Mutations in a minibinder against a HicA domain toxin

The target is the HicA domain protein, the toxin component of a toxin-antitoxin system.

Target sequence: MPYNALGDLYKIEVVKRLQKMGCNVKSVHALNLILEKMGILIHSGDHWLTSKNGVKYTIYSSQVFDADAWHPSIVDAVLEYLQNSGRA

Starting binder sequence: HKLSIPVIYFIANLISIALAGVKSPEARNRLKMKLREAKKQKGEEFVKMIVKGAKEYRDKIAKLLQLSPEEYEEAAKLLEEIAKEVLSE

Here is the predicted structure of the unmutated complex.
């Protein structure tokens, strides 16, 4: 269920939107790897941390320690990245 | 005085926002809003602990975020500044 009525997305919804656009992104883990390559996420231990460059795409949860929601613009950013890397 | 792993990662995320906020008014405002929410949900002592934790765990958190000492210090300074503003409200 969405946590935000403004259309903010969890990563699973980002995956679903990318799939509807024809991208071969099979999972949240696959999305995380792409976001890491884009410099948006840092994989550190058991966690995925948002880099300074990724902050503009996130909307932090109102609950301390809950997963962050993502601004829908992340979908377009990932699509553009994949097109530029020849993965479209 | 060891902080839990979830708290350390929470502080790490705040440092990332703070670093973005050095040059982005939007990120600076997000940092302030996040600290206000932390104060509301967890109290003033939690906000003070965030600032102390950012200082005490600077080496670990800078490593987690792949930041230089200079970048970390910039971010930690802004985090402390904004936390003081929130605590004075």
């Amino acid at each position: 269920m969405p946590y935000n009525a403004l259309g903010d997305l969890y990563k699973i919804e980002v995956v679903k939107r990318l799939q509807k656009m024809g991208c071969n992104v099979k999972s949240v883990h696959a999305l995380n790897l792409i976001l890491e390559k884009m410099g948006i996420l840092i994989h550190s231990g058991d966690h995925w941390l948002t880099s300074k460059n990724g902050v503009k795409y996130t909307i932090y949860s109102s609950q301390v320690f809950d997963a962050d929601a993502w601004h829908p613009s992340i979908v377009d950013a990932v699509l553009e990245y994949l097109q530029n890397s020849g993965r479209a | 005085h060891k902080l839990s792993i979830p708290v350390i990662y929470f502080i790490a995320n705040l440092i990332s926002i703070a670093l973005a906020g050095v040059k982005s008014p939007e990120a600076r405002n997000r940092l302030k809003m996040k600290l206000r929410e932390a104060k509301k949900q967890k109290g003033e002592e939690f906000v003070k602990m965030i600032v102390k934790g950012a200082k005490e765990y600077r080496d670990k958190i800078a490593k987690l975020l792949q930041l230089s000492p200079e970048e970390y210090e910039e971010a930690a300074k802004l985090l402390e500044e904004i936390a003081k503003e929130v605590l004075s409200e």

All structures described here, and all gains, losses and ties in binding, are computed rather than measured.

1. The first candidate carries Tyr9Leu in helix 1 and is predicted to bind more tightly than the starting design. Both tyrosine and leucine rest against His47 on a strand of the target, and the binder's Leu64 now also meets target Leu49. A smaller aliphatic side chain may let the binder settle more closely onto this strand. The candidate becomes the reference, the design on which further mutations are made and against which they are compared.

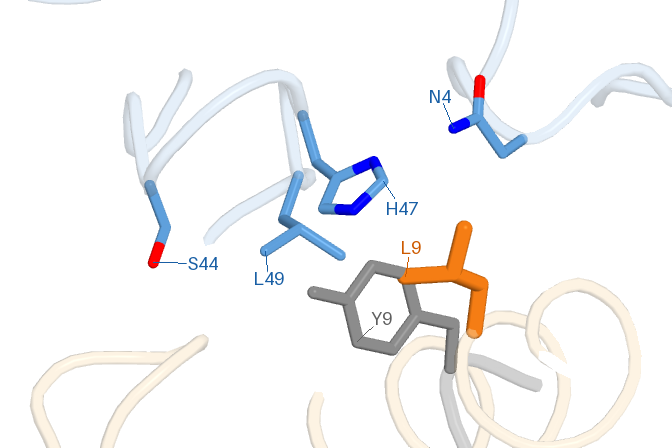
Tyr9Leu near target Ser44, His47 and Leu49, with the old side chain in gray, the new one in orange and target residues in blue. Throughout, dashed lines are the polar contacts of just the one model drawn; only those that persist from model to model count as bonds in the text.

2. With Phe10Val, also in helix 1, the binder is predicted to bind much more weakly. Phe10 lies against Val64 and Phe65 in a target loop, whereas the valine candidate cannot be placed reliably on the target. Valine is probably too short to cover this hydrophobic patch, and its branched side chain is less suited to a helix. Phe10 stays.

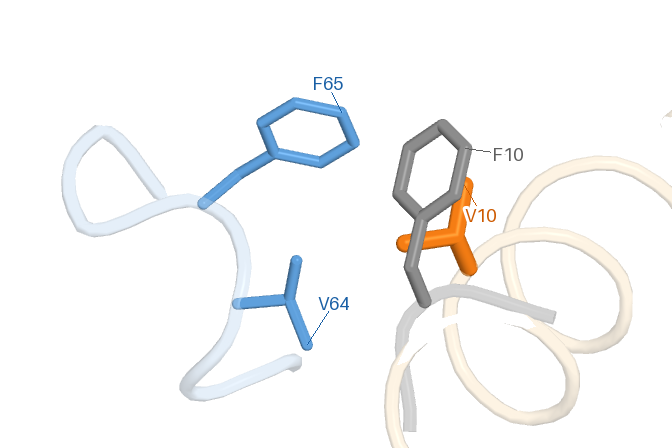
Phe10Val beside target Val64 and Phe65.

3. Phe46Ser, in helix 3, gives much weaker predicted binding. Phe46 covers the same target residues as Phe10, Val64 and Phe65, and with serine no dependable model of the complex emerges. A small polar side chain likely leaves the patch exposed and may also loosen the binder's own core. The mutation is dropped.

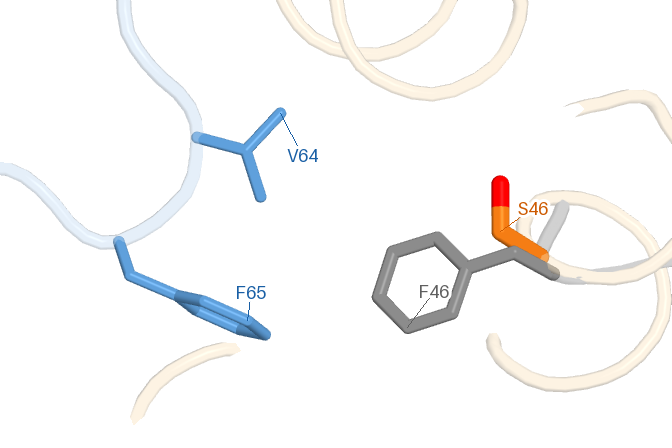
Phe46Ser overlaid on the reference pose, with target Val64 and Phe65.

4. The candidate with Leu19Tyr in helix 1 is expected to bind far more weakly. Leu19 contacts target Lys52, whose long hydrocarbon stem can serve as a nonpolar surface. With tyrosine the binding mode is uncertain, perhaps because the rigid ring does not fit the space that leucine occupies. The reference is unchanged.

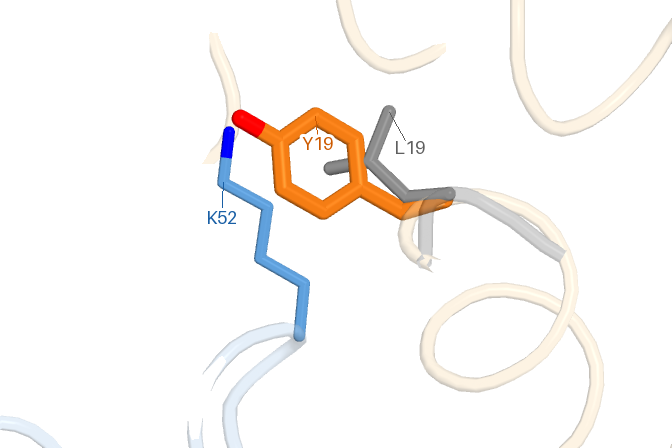
Leu19Tyr overlaid on the reference pose, with target Lys52.

5. Val7Trp, near the start of helix 1, is predicted to bind much more weakly. Val7 sits against target Phe65, and the tryptophan candidate finds no well-defined position on the target. The binder's Phe10 and Phe46 already surround Phe65, so there may be no room for an indole ring. Val7 is retained.

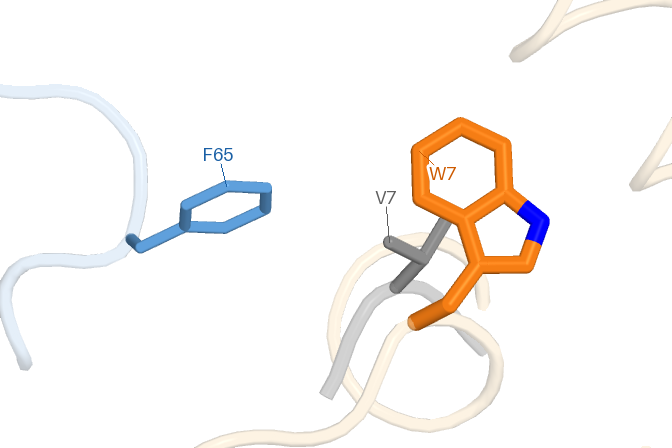
Val7Trp overlaid on the reference pose, with target Phe65.

6. Phe10Tyr and Leu19Val in helix 1, together with Glu37His in helix 2, yield far weaker predicted binding. In the reference, Phe10 contacts target Val64 and Phe65, Leu19 contacts Lys52, and Glu37 contacts Ser62. The candidate has no trustworthy bound structure. A hydroxyl on the hydrophobic patch or a shortened side chain at Lys52 could be costly, but the effects cannot be separated. None of the mutations is kept.

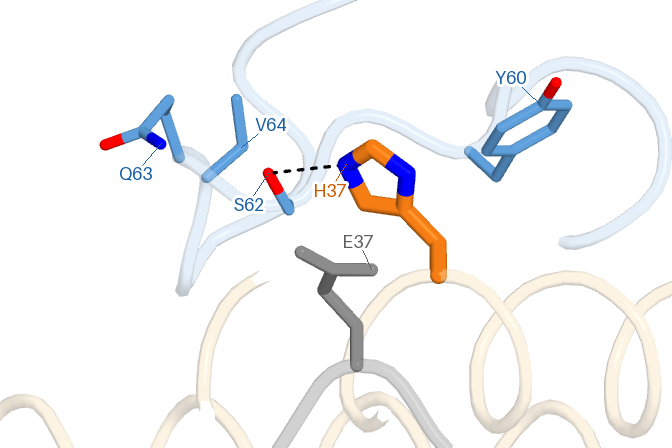
Glu37His with target Tyr60, Ser62, Gln63 and Val64.

7. With Pro6Lys in helix 1, the binder is predicted to bind more tightly. Proline only grazes target Phe65 in the reference, while lysine makes a fuller contact. Its methylene groups can lie along the aromatic ring and leave the charged tip in solvent, which plausibly explains the gain. This candidate becomes the reference.

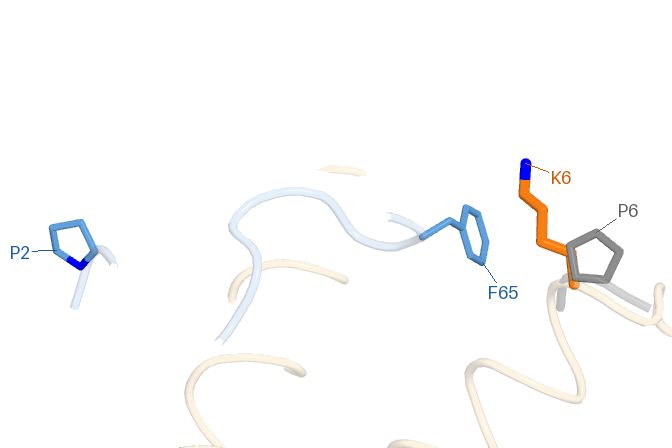
Pro6Lys with target Pro2 and Phe65.

8. Gln41Glu, in helix 2, is predicted to bind far more weakly. Gln41 hydrogen-bonds to the backbone of target Ser62 and Val64 and also leans on Val64. Glutamate holds no consistent contact, and the salt bridge between binder Lys34 and target Asp68 disappears as well. A carboxylate cannot donate a hydrogen bond as an amide does, which may unsettle the hold on this loop in this design. Gln41 remains.

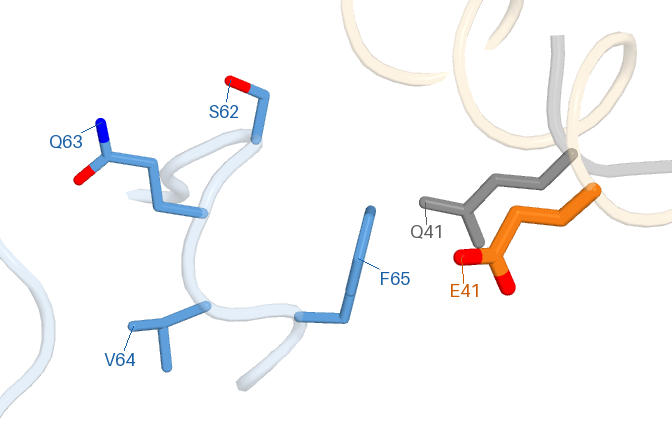
Gln41Glu beside target Ser62, Gln63, Val64 and Phe65.

9. Asn13Lys, in the middle of helix 1, produces tighter predicted binding. Asparagine only brushes target Thr50 and Asp68, whereas lysine forms a salt bridge with Asp68 and lies against Tyr60. The binder's Lys34 gives up its own bridge to Asp68 and hydrogen-bonds to the backbone of target Ser61, and binder Gln41 gains contact with Gln63. Position 13 appears to be the better place from which to reach the acidic residue. Lys13 joins the reference.

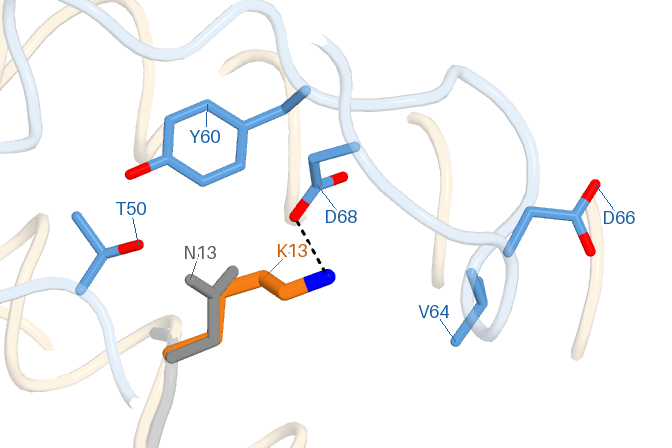
Asn13Lys with target Thr50, Tyr60, Asp66 and Asp68.

10. The Ser16Pro candidate, mutated in helix 1, is predicted to bind more weakly. Ser16 hydrogen-bonds to the backbone of target Thr50, while proline only skims Thr50, Ser51, Lys52 and Val55. Binder Ala20 loses contact with Lys52 and Val55, and binder Arg30 with Tyr60, although binder Leu67 now reaches Lys52. Proline lacks the hydroxyl and probably distorts the helix, which would account for the nearby losses. Ser16 is kept.

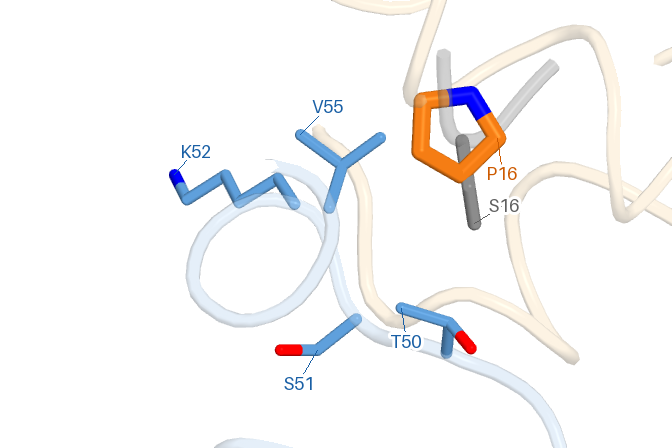
Ser16Pro with target Thr50, Ser51, Lys52 and Val55.

11. Lys34Gln, in helix 2, leaves predicted binding essentially unchanged. Lysine's hydrogen bond to the backbone of target Ser61 is exchanged for contact between glutamine and target Tyr60. With binder Lys13 already paired to Asp68, a positive charge at position 34 seems dispensable. The reference stays as it is.

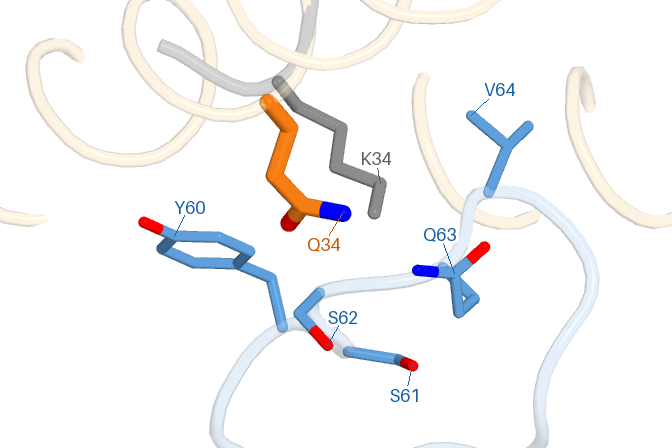
Lys34Gln along the target loop from Tyr60 to Val64.

12. Gln41Glu, now made in the reference that contains Lys13, is predicted to bind about as well as that reference. Glutamate loses the hydrogen bond to the backbone of target Ser62 but keeps one to Val64, along with the contacts to Gln63 and Val64. This candidate differs from candidate 8 only by Asn13Lys. Lys13 may therefore anchor the region well enough, or offset the added negative charge, to make glutamate tolerable. The mutation is not adopted.

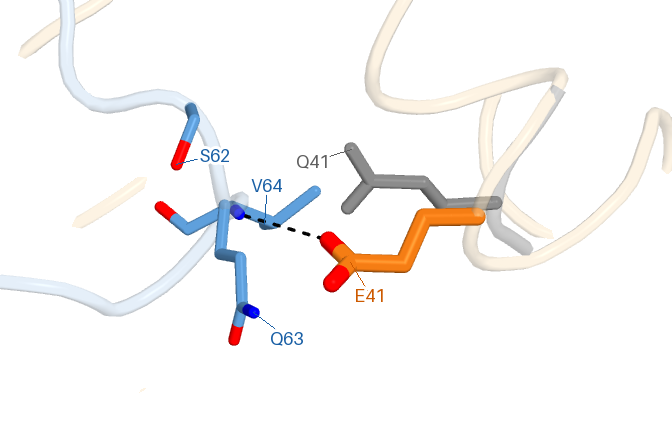
Gln41Glu with target Ser62, Gln63 and Val64.

13. Combining Lys6Pro, Val7Ala and Leu9Ile in helix 1 gives much weaker predicted binding. In the reference, Lys6 and Val7 contact target Phe65, and Leu9 contacts His47. The candidate's placement on the target is unresolved. Lys6Pro reverses an earlier gain and alanine offers Phe65 less surface, so thinner coverage of that ring is a plausible cause, although no mutation is isolated here. All three are discarded.

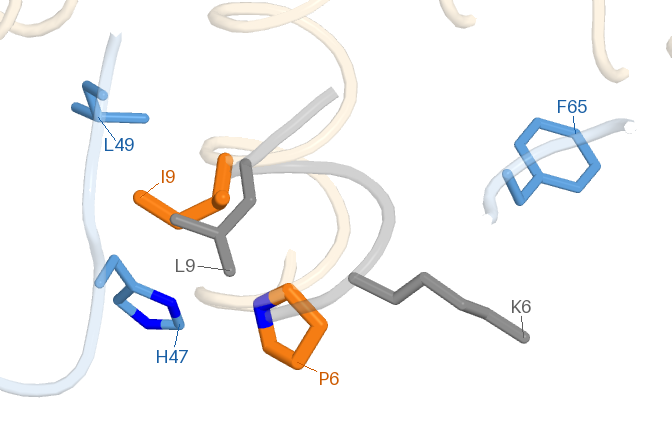
Leu9Ile and Lys6Pro with target His47, Leu49 and Phe65.

14. Lys6Pro and Leu9Ile in helix 1, paired with Arg30Gln in helix 2, are predicted to make the binder bind far more weakly. Pro6 does not maintain the contact with target Phe65, while Ile9 touches both His47 and Leu49. Gln30 stays against target Tyr60 but lacks arginine's hydrogen bond to the Thr58 backbone, and binder Gln41 loses its bond to the Val64 backbone. These losses may outweigh the added contact of Ile9, but their separate shares are unknown. The reference is unchanged.

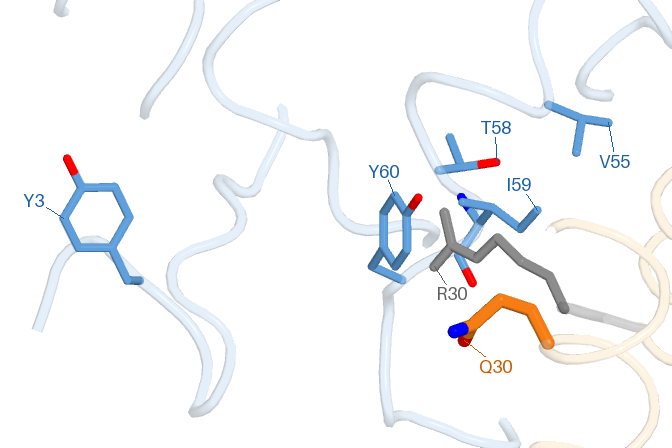
Arg30Gln with target Val55, Thr58, Ile59 and Tyr60.

15. For Ser16Gln in helix 1, predicted binding is much weaker. Serine's hydrogen bond to the backbone of target Thr50 implies a close approach, and the glutamine candidate yields no reliable complex. Glutamine can also form hydrogen bonds but is probably too long for the gap. Taken with Ser16Pro, this suggests that the site needs both small size and a hydrogen-bonding group. Ser16 stays.

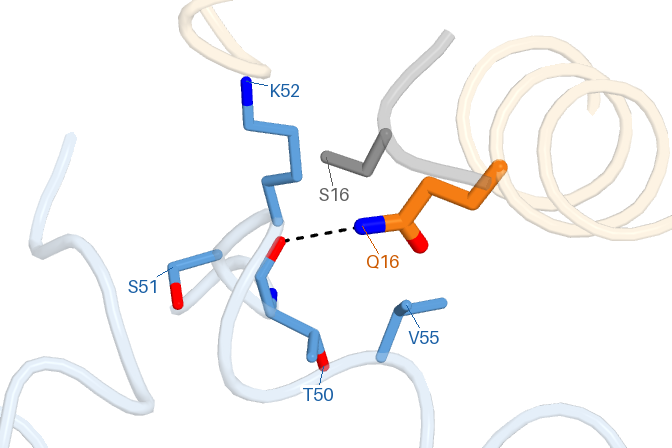
Ser16Gln with target Thr50, Ser51, Lys52 and Val55.

16. Glu26Ala, in helix 2, is predicted to bind far more weakly. Glu26 has no persistent contact with the target, yet the alanine candidate cannot be positioned with confidence. The contacts do not explain this result, and Glu26 is retained.

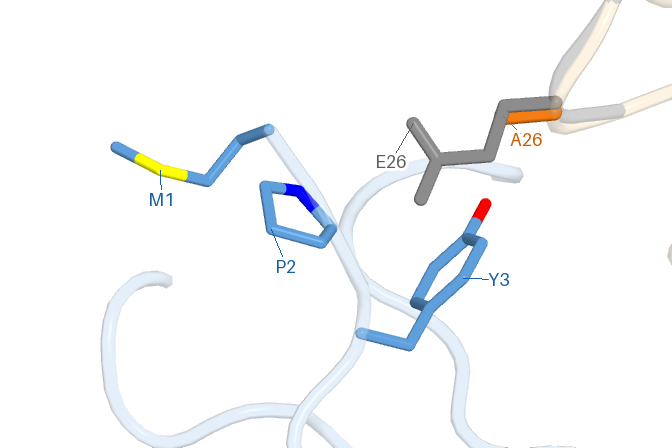
Glu26Ala overlaid on the reference pose, with target Met1, Pro2 and Tyr3.

17. A candidate with Ile5Glu in helix 1 and Glu37Leu and Ala38Leu in helix 2 is expected to bind much more weakly. The light contacts of Ile5 with target His47 and of Ala38 with Val64 vanish, and Leu37 only grazes Ser62, where glutamate rested. The binder shifts on the target. Its Arg30 and Leu67 gain contact with Ile59 and Lys52, respectively, but its Ala20 leaves Lys52, and the hydrogen bonds from Arg30 and Gln41 to the backbone of target Thr58 and Ser62 break. Added bulk beside the loop may displace helix 2, though Ile5Glu could also contribute. The set is dropped.

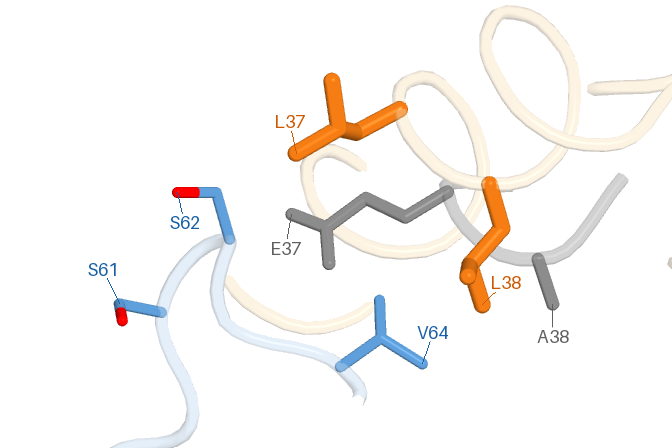
Glu37Leu and Ala38Leu with target Ser61, Ser62 and Val64.

18. With Lys23Glu in helix 1 and Met33Asp and Lys34Gln in helix 2, the binder is predicted to bind more tightly. Position 23 has no lasting target contact before or after, and Asp33 lightly touches target Tyr60, which methionine did not. Gln34 again trades the Ser61 backbone bond for contact with Tyr60, and binder Arg30 now lies against Thr58. Lys34Gln alone was neutral, so the gain appears to need at least one of the other mutations. The more negative charge may play a part, but the contacts do not settle the cause. All three are carried forward.

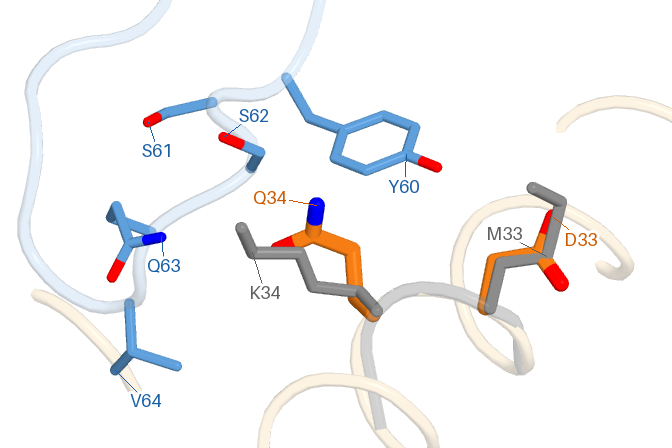
Lys34Gln and Met33Asp along the target loop from Tyr60 to Val64.

Candidate 18 is the best design overall. It carries Pro6Lys, Tyr9Leu, Asn13Lys, Lys23Glu, Met33Asp and Lys34Gln, has a confidently modelled interface, and is predicted to bind much more tightly than the starting design.

Final binder sequence: HKLSIKVILFIAKLISIALAGVESPEARNRLKDQLREAKKQKGEEFVKMIVKGAKEYRDKIAKLLQLSPEEYEEAAKLLEEIAKEVLSE

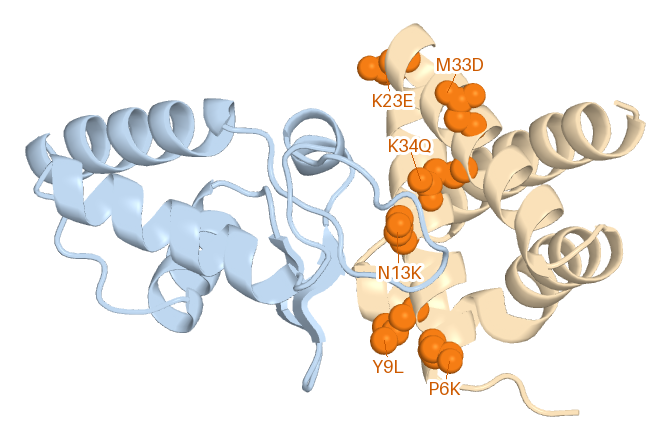
The final complex, with the target in pale blue, the binder in pale orange and the side chains that differ from the start as orange spheres.

The predictions favor a binder that covers target Val64 and Phe65 with large hydrophobic rings at positions 10 and 46, a compact valine at 7 and the long stem of lysine at 6. They prefer leucine to tyrosine at 9, against target His47, and lysine to asparagine at 13, where it pairs with Asp68. At the target segment from Thr50 to Val55, they favor a small hydrogen-bonding serine at 16 and leucine at 19, with binder Ile17 and Ala20 supplying further nonpolar contact. Binder Arg30 and Gln41 hydrogen-bond to the target backbone from Val55 to Val64, and position 34 accepts lysine or glutamine.

The changes to avoid, by these predictions, are a small side chain at 10 or 46, a bulky ring at 7 or 19, and proline or a long side chain at 16. Glutamate at 41 is tolerated only in the design with Lys13, and Glu26 is best retained even though it has no evident role in contacting the target.